Designing a minibinder against a Mucilaginibacter gamma-glutamylcyclotransferase family protein

How does a small helical protein grip a surface where acidic side chains lie among tyrosine rings, a leucine and exposed loop backbone? Charged and polar groups give up water when a partner covers them and need something in return, while nonpolar groups need a close fit. This site demands both within a small area. It belongs to a gamma-glutamylcyclotransferase family protein from an unclassified Mucilaginibacter, and the sequence shown may be one domain of that protein.

Target: MAYLFVYGTLLNDIGHQIVGSIAAKMQLGDHGQTSGALYDLGEYPALVETGNNADTVKGEVYIVTDAQMVFDILDEYEGVNDSPALYSRELKPVTLSGGQVVDCWVYVYQQPIEEHHLKIQGGDYITHRNSNINGI

Starting binder: MTALEELKEFVKRLAKEHNFPAKEKARFELMFEDAKRIPESELQRKLEEFQKRAAADGNYYKRFREVLRE

The two are predicted to dock like this:
């Protein structure tokens, strides 16, 4: 069993046919949070490692069966095997809703954050996106 | 027009025609920066090969990456 921490709208963004091939292998297990700074890149978020514990990112933890198949597909979508890579897949501690800590795979942004990219205070992309859609 | 400019224009047309996801467009932009280091005649040959493979199936980024790495 492997765990995947999702802090954006990955399953909505991938597209219907790709979701169908991996959805049966992923089950939502809990909500959680992990260290990092979260940025709005306009159409998708970026979790960036900052080297400190001041910032956290909120998300969902999925239980992944058939990790090889699922991560082969997701790594391609996230550009993990590109040169240069768009994201890397990294193992990070995630604190669950009950306080338990588990190691989860997380897609971590590998490119520079630009001056126009907005930092998402509180690290909650879903709340941020809903506010921007409603206000913009 | 350079081979790199032709490549960017070709991908721009594909992105519009096939409604590329935002991350796929970002991945192409990164590879355009990498492609700047490829000599013009070699990049022209790779562009032609990419165009042939892109016409054969819908895995545009994957075919481009394969062609650039060959």
């Amino acid at each position: 069993m492997a765990y995947l921490f999702v802090y954006g709208t990955l399953l909505n963004d991938i597209g219907h046919q790709i979701v169908g091939s991996i959805a049966a292998k992923m089950q939502l297990g809990d909500h959680g949070q992990t260290s990092g700074a979260l940025y709005d890149l306009g159409e998708y978020p970026a979790l960036v490692e900052t080297g400190n514990n001041a910032d956290t990112v909120k998300g969902e933890v999925y239980i992944v069966t058939d990790a090889q198949m699922v991560f082969d597909i997701l790594d391609e979508y996230e550009g993990v095997n590109d040169s240069p890579a768009l994201y890397s897949r990294e193992l990070k501690p995630v604190t669950l809703s009950g306080g338990q800590v588990v190691d989860c795979w997380v897609y971590v942004y590998q490119q520079p954050i630009e001056e126009h990219h907005l930092k998402i205070q509180g690290g909650d992309y879903i709340t941020h996106r809903n506010s921007n859609i409603n206000g913009i | 027009m350079t081979a790199l400019e032709e490549l960017k224009e070709f991908v721009k047309r594909l992105a519009k025609e096939h409604n590329f996801p935002a991350k796929e467009k970002a991945r192409f932009e990164l590879m355009f920066e990498d492609a700047k280091r490829i000599p013009e005649s070699e990049l022209q040959r790779k562009l032609e090969e990419f165009q042939k493979r892109a016409a054969a199936d819908g895995n545009y980024y994957k075919r481009f990456r394969e062609v650039l790495r060959e």

The 70-residue binder faces the target with its second and fourth helices. Every structure and outcome here is computed, and none has been confirmed by experiment. Replacements are always in the binder, and each variant is made from and compared with the working design, the best one so far.

1. What does p.Lys23Ile/p.Leu30Phe do in helix 2? Prediction: affinity is expected to fall sharply, so the starting binder stays. Lys23 forms a salt bridge with target Glu78 and lies against target Tyr44, Tyr77, Leu86 and Tyr87, while Leu30 meets target Pro84, Leu86 and Gln111. The variant cannot be placed reliably. Either the lost charge or the bulkier ring could be responsible.

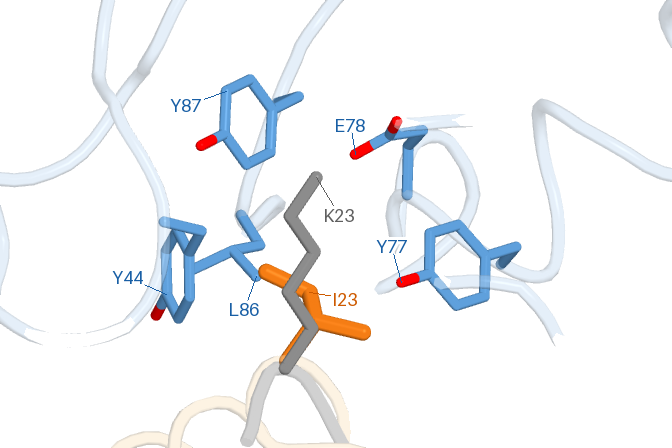
Close-up of p.Lys23Ile, laid onto the earlier design's pose near target Tyr44, Tyr77 and Glu78, with the old side chain gray, the new one orange and target residues blue. The close-ups each come from a single predicted structure, whose polar contacts are dashed; the discussion ignores those that don't recur across predictions.

2. How does p.Ala22Gln/p.Ala26Asp fare, with two polar groups added to helix 2? Prediction: the calculation favors it, and it becomes the working design. Gln22 touches target Glu43 and Tyr44, as alanine did. Position 26 trades contact with target Leu86 for packing and a hydrogen bond with target Tyr44, and Leu30 also loses touch with that leucine. The new bond plausibly helps, though the two replacements share the credit.

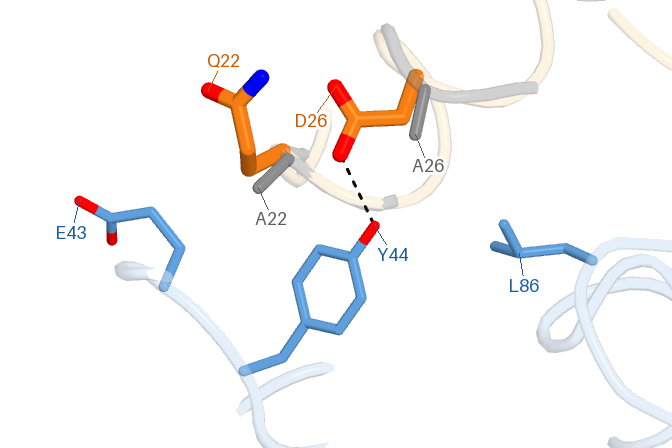
Close-up of p.Ala22Gln/p.Ala26Asp with target Glu43, Tyr44 and Leu86.

3. What follows from p.Arg27Asn/p.Lys62Phe, in helices 2 and 4? Prediction: this is a far poorer predicted binder, and it is set aside. Arg27 bridges to target Glu76 and Asp82 and donates a hydrogen bond to the Glu76 backbone, whereas Lys62 only grazes that glutamate. No dependable pose emerges. The arginine has more to lose, but this pair cannot establish the cause.

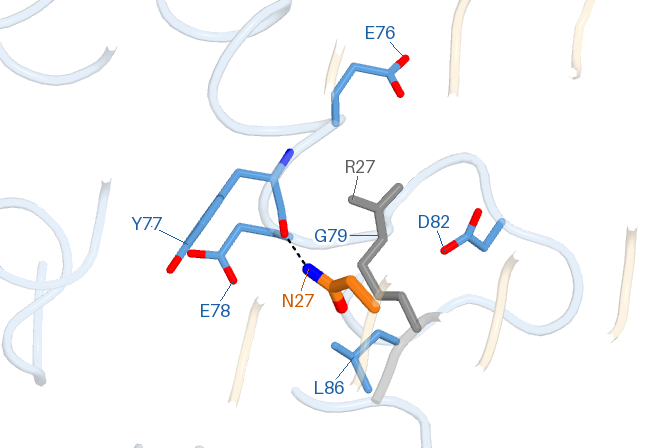
Close-up of p.Arg27Asn with target Glu76, Gly79, Asp82 and Leu86.

4. What is the effect of p.Pro21Leu/p.Leu30Ala, in helix 2 and the loop before it? Prediction: predicted affinity falls, and neither replacement is kept. Leu21 retains proline's contact with target Tyr77 and adds target Asp13, but Ala30 is too short to reach target Pro84 and Gln111. Lys23 and Asp26 lose some packing too. The shortened side chain may be the cost, as may a looser loop without proline.

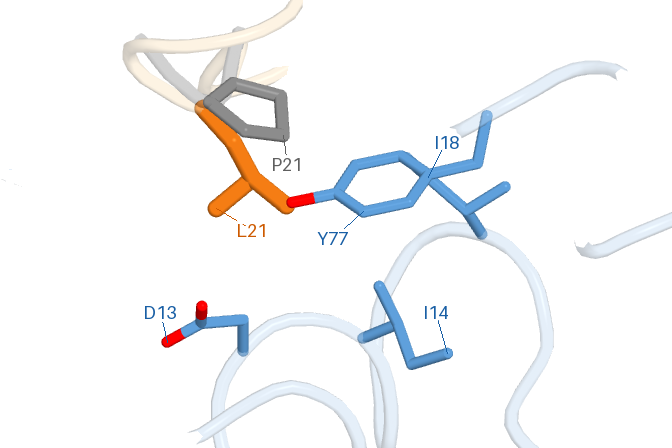
Close-up of p.Pro21Leu with target Asp13, Ile14, Ile18 and Tyr77.

5. Where does p.Asp26Gln/p.Lys62Arg lead? Prediction: it is strongly disfavored by the calculation and is dropped. Asp26 hydrogen-bonds to target Tyr44, and Lys62 sits at the fringe of target Glu76. Glutamine can also form hydrogen bonds, but it is longer and neutral, and arginine keeps the charge at 62 while changing its shape. With no trustworthy model of the complex, the blame stays unassigned.

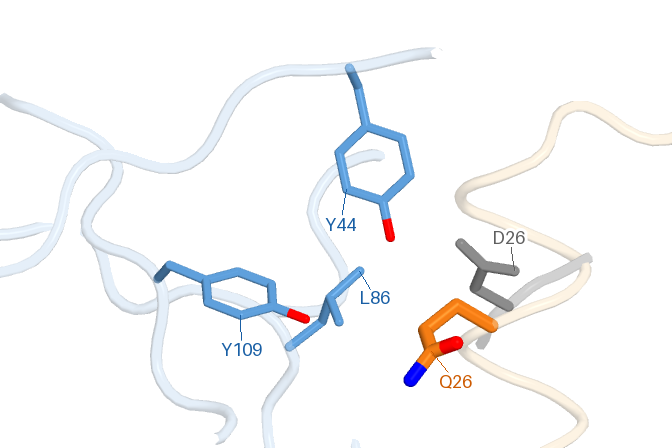
Close-up of p.Asp26Gln with target Tyr44, Leu86 and Tyr109.

6. What comes of p.Glu24Gln/p.Ala56Lys, in helices 2 and 3? Prediction: the pair is expected to enhance affinity and is carried forward. Glu24 had no lasting target contact, but Gln24 rests against target Tyr77 and hydrogen-bonds to its backbone. Position 56 stays off the interface. Both replacements make the binder more positive, which may suit an acidic site, and their contributions cannot be separated.

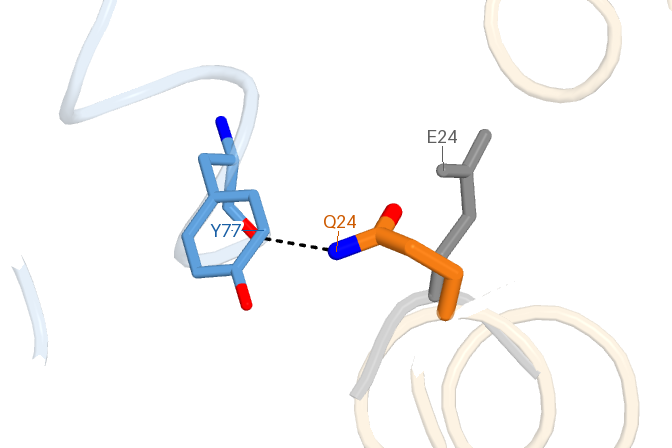
Close-up of p.Glu24Gln with target Tyr77.

7. What happens with p.Arg27Asn alone? Prediction: predicted affinity drops steeply, leaving the working design unchanged. The salt bridges to target Glu76 and Asp82 and the bond to the Glu76 backbone give way to a complex with no reliable pose. This replacement is therefore enough to do the damage without Phe62. Asparagine presumably lacks the reach and charge to span two carboxylates.

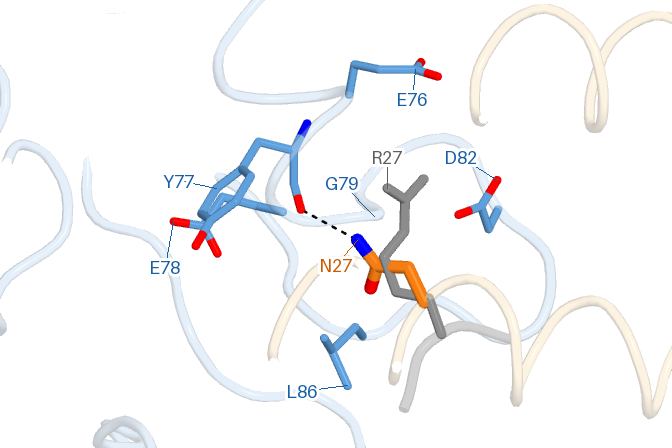
Close-up of p.Arg27Asn with target Glu76, Glu78, Gly79 and Asp82.

8. How does p.Tyr61Val in helix 4 compare? Prediction: it is superior by the score and joins the working design. Tyr61 touched and hydrogen-bonded to target Asp82, while valine only brushes target Glu76 and Asp82. Arg69 gains a hydrogen bond to target Ser83, and Gln24 loses its hold on target Tyr77. These exchanges do not clearly explain the gain, although removing the ring might let neighboring side chains settle differently.

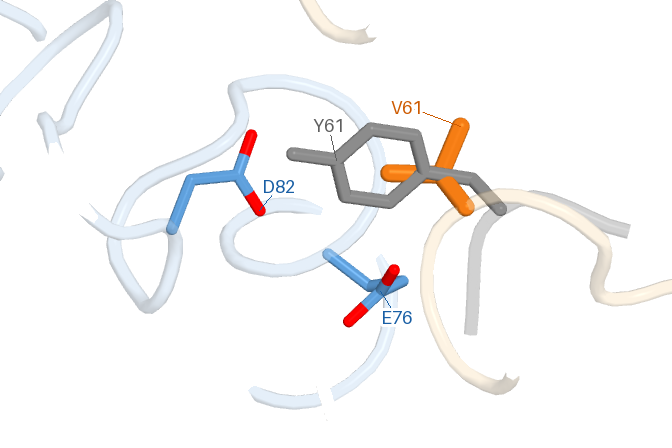
Close-up of p.Tyr61Val with target Glu76 and Asp82.

9. What do the two rings of p.Arg27His/p.Leu30Phe bring to helix 2? Prediction: they are expected to reduce affinity greatly and are not retained. Arg27 had paired with target Glu76 and Asp82, and Leu30 had fitted against target Pro84, Leu86 and Gln111. The new pose is uncertain. Histidine is shorter than arginine and mostly neutral, so it probably cannot serve both acids, though phenylalanine may also contribute.

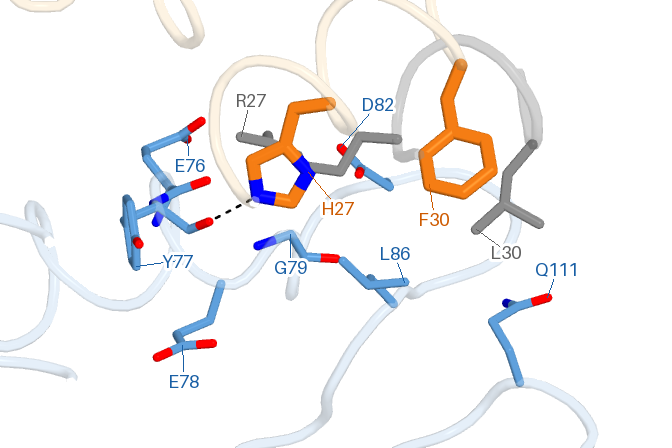
Close-up of p.Arg27His/p.Leu30Phe with target Glu76, Asp82, Leu86 and Gln111.

10. What results from p.Asp34Trp/p.Arg69Ala, in helices 2 and 4? Prediction: the variant is much inferior by the score and is discarded. Asp34 had skimmed target Ser83 and Pro84, while Arg69 had hydrogen-bonded to that serine and the backbone of target Asn81. No convincing arrangement of the complex appears. Tryptophan could crowd the target loop, and alanine has no side-chain donor to offer it.

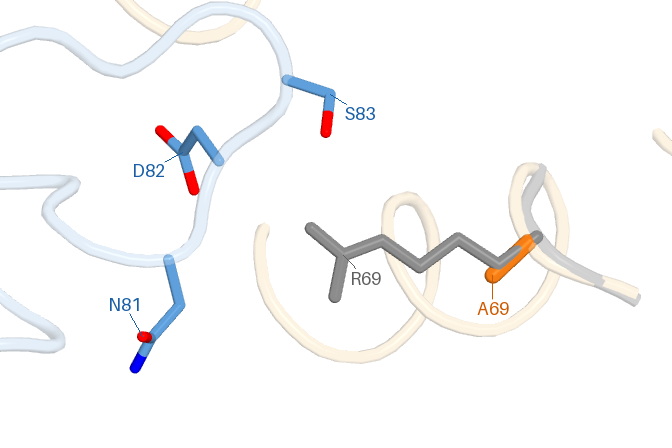
Close-up of p.Arg69Ala, laid onto the earlier design's pose, with target Asn81, Asp82 and Ser83.

11. How does the binder respond to p.Arg27Met/p.Arg69Lys? Prediction: predicted affinity falls a long way, so both arginines stay. Met27 preserves the packing against target Gly79 and Leu86 but loses the salt bridges and hydrogen bond with target Glu76 and Asp82. Lys69 merely grazes target Asn81, without arginine's hydrogen bonds. Packing alone seems insufficient at 27, with the caveat that both positions changed.

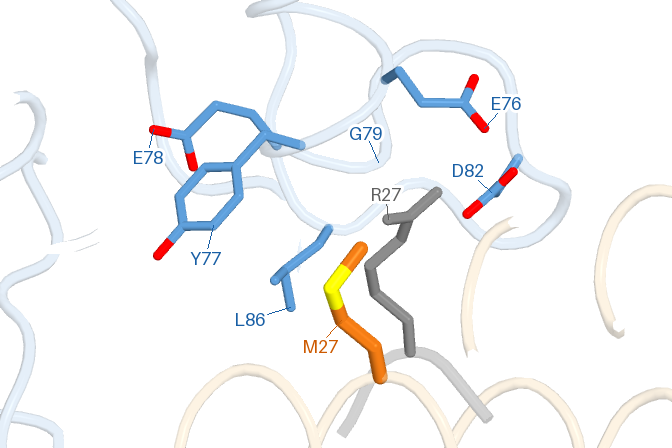
Close-up of p.Arg27Met with target Glu76, Gly79, Asp82 and Leu86.

12. What does p.Lys23Met/p.Asp26Tyr yield on helix 2? Prediction: it yields a much poorer predicted binder, which goes no further. Met23 still lies against target Tyr44, Tyr77 and Leu86 but cannot bridge to target Glu78. Tyr26 abandons target Tyr44 for Leu86 and Gln111. New backbone hydrogen bonds involving target Glu43 and Tyr77 apparently fail to make up for the lost polar pairings.

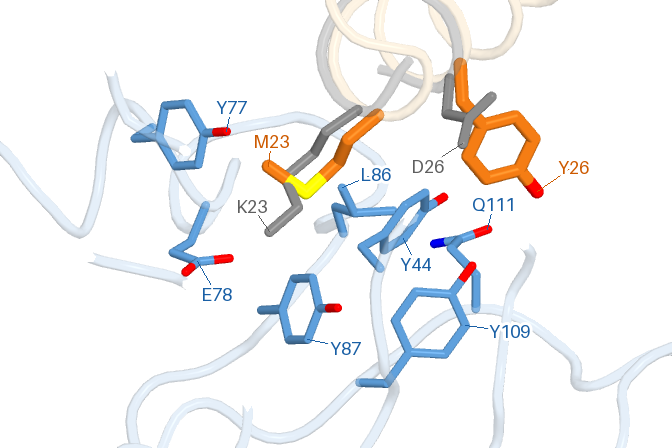
Close-up of p.Lys23Met/p.Asp26Tyr with target Tyr44, Glu78, Leu86 and Gln111.

13. And p.Thr2Ser, in the loop at the binder's amino terminus? Prediction: predicted affinity is essentially unchanged, and threonine stays. Neither side chain makes a persistent contact with the target. Removing a methyl group here, while keeping the hydroxyl, gives the interface little reason to respond.

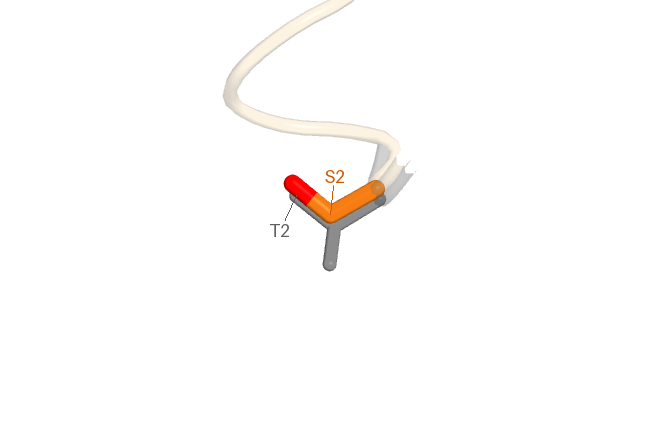
Close-up of p.Thr2Ser, with no target residue near enough to be drawn.

14. What is the outcome of p.Asp34Ser/p.Lys62Pro, in helices 2 and 4? Prediction: the calculation heavily disfavors it, and the working design stands. Ser34 gains a hydrogen bond to the backbone of target Ser83, but Pro62 loses lysine's contact with target Glu76. Farther along helix 4, Arg65 loses its salt bridge to target Asp82 and Arg69 its bond to target Asn81. Proline lacks a backbone amide hydrogen and may distort this helix.

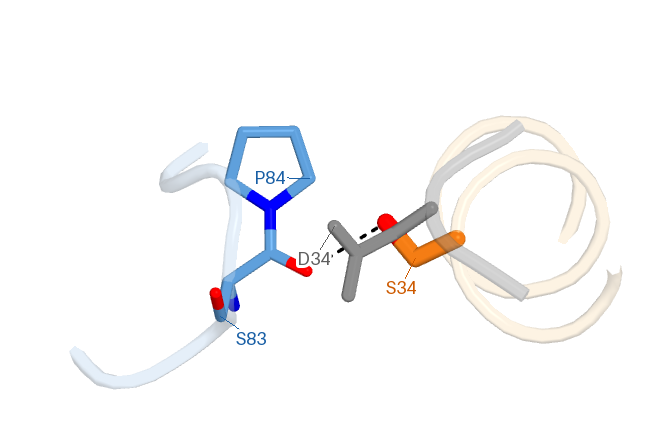
Close-up of p.Asp34Ser with target Ser83 and Pro84.

15. How do the aromatic side chains of p.Lys23Tyr/p.Leu30Phe fare? Prediction: a large loss of affinity is expected, and both are left behind. Tyrosine cannot reproduce the salt bridge from Lys23 to target Glu78, and phenylalanine needs more room than Leu30 occupies by target Pro84 and Leu86. The binder has no well-defined placement. Every variant with Phe30 has scored badly, but each also removed a positive charge at the interface.

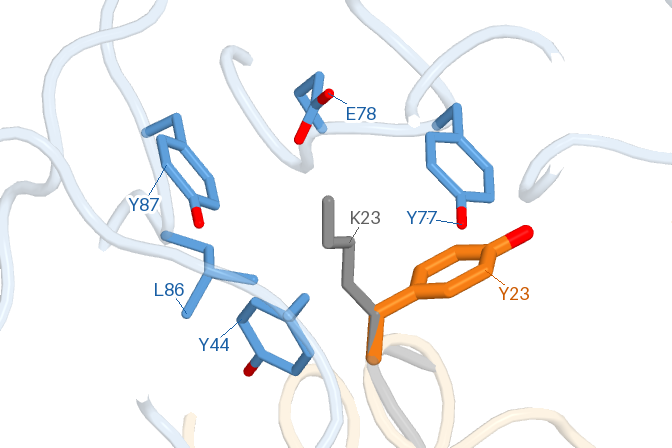
Close-up of p.Lys23Tyr, laid onto the earlier design's pose, with target Tyr44, Tyr77, Glu78 and Leu86.

16. What does p.Lys23Leu do by itself? Prediction: it is far inferior by the score, so lysine remains. Leucine keeps the contacts with target Tyr44, Tyr77 and Leu86, while the salt bridge to target Glu78 disappears, as does the bond from Arg69 to target Ser83. With the local packing preserved and only one residue replaced, the missing positive charge is the likeliest explanation.

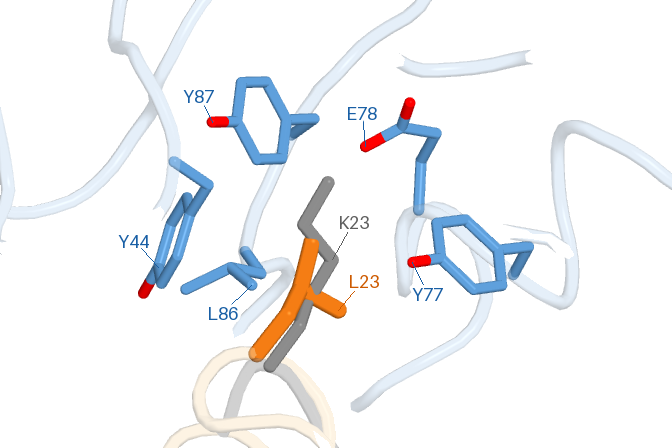
Close-up of p.Lys23Leu with target Tyr44, Tyr77, Glu78 and Leu86.

17. What about p.Lys23Arg/p.Arg69Ile, in helices 2 and 4? Prediction: the calculation rates it about level with the working design, which is retained. Arg23 keeps lysine's packing and its bridge to target Glu78, and adds another to target Asp13. Ile69 lets go of target Asn81 and Ser83. A gain may offset a loss, or both effects may be small. Either reading supports a long, positive side chain at 23.

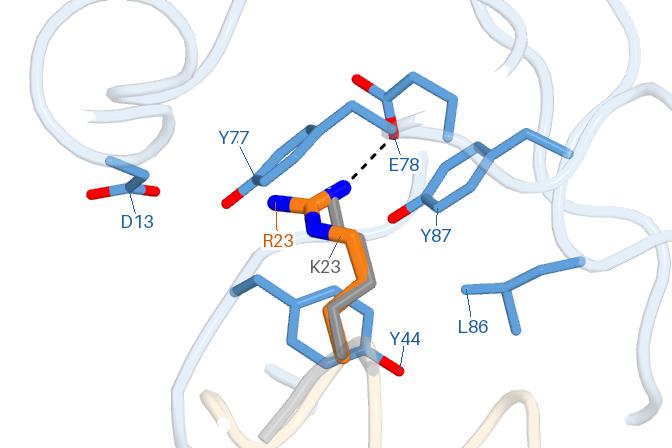
Close-up of p.Lys23Arg with target Asp13, Tyr44, Tyr77 and Glu78.

18. What does p.Asp34Pro/p.Glu49Lys produce in helices 2 and 3? Prediction: this is a better predicted binder, and both replacements are adopted. Where aspartate only skimmed the target loop, Pro34 nestles against target Pro84. Position 49 makes no steady contact before or after. Ring-to-ring packing may help, as may the removal of two negative charges from a binder facing an acidic site.

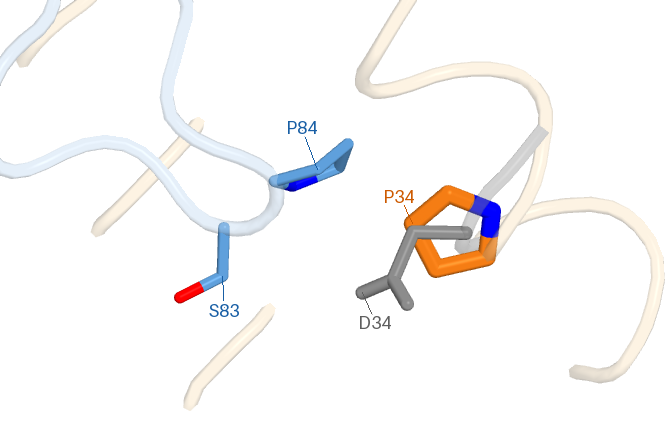
Close-up of p.Asp34Pro with target Ser83 and Pro84.

19. What is the consequence of p.Asp26Thr alone in helix 2? Prediction: predicted affinity falls markedly, and aspartate is kept. Threonine loses the packing and hydrogen bond with target Tyr44 and has only a glancing contact with target Leu86. The binder shifts, separating Leu30 from target Leu86, Pro34 from target Pro84 and Arg69 from target Ser83. Asp26 seems to help position the binder, although the earlier Ala26 design held a pose without its bond.

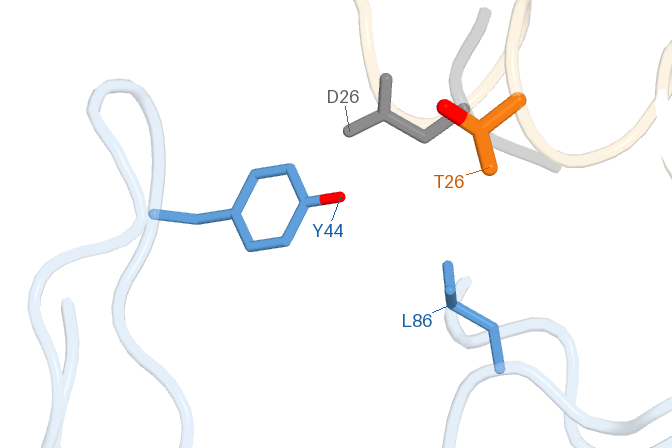
Close-up of p.Asp26Thr with target Tyr44 and Leu86.

The best design overall is variant 18, which carries p.Ala22Gln/p.Glu24Gln/p.Ala26Asp/p.Asp34Pro/p.Glu49Lys/p.Ala56Lys/p.Tyr61Val. It is a far better predicted binder than the starting design, and its interface is modelled with confidence.

Final binder: MTALEELKEFVKRLAKEHNFPQKQKDRFELMFEPAKRIPESELQRKLEKFQKRAAKDGNYVKRFREVLRE

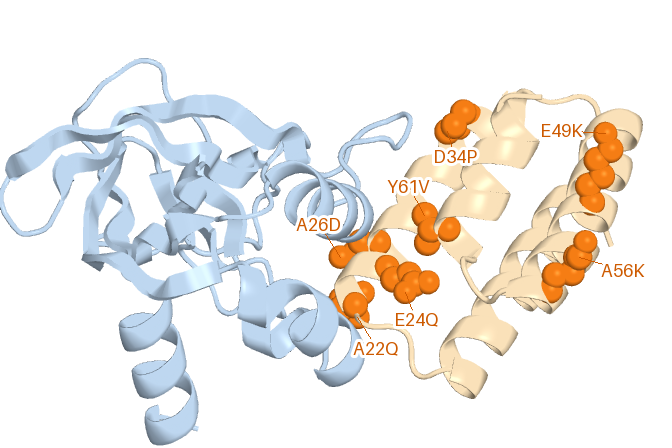
The whole final complex, with the target pale blue, the binder pale orange and the side chains that differ from the start as orange spheres.

What, then, does this target want? The predictions favor long, positive side chains that reach its acids while lying along its surface. On the binder, that means arginine at 27 for target Glu76 and Asp82, and lysine or perhaps arginine at 23 for target Glu78. They also favor aspartate at 26, hydrogen-bonded to target Tyr44. Single replacements support all three positions.

Around this core, the favored design sets Gln22 against target Glu43, and Leu30 and Pro34 against target Pro84, though none was tested alone. In helix 4, valine is preferred to tyrosine at 61, Lys62 touches target Glu76, and Arg65 bridges to target Glu76 and Asp82. Arg69 hydrogen-bonds to target Asn81 and Ser83 but appears dispensable alongside Arg23.

The predictions argue against neutral side chains at 23 or 27, even ones that preserve packing, and against threonine at 26. On the less certain evidence of paired replacements, they also discourage glutamine or tyrosine at 26, phenylalanine or alanine at 30, tryptophan at 34 and proline at 62.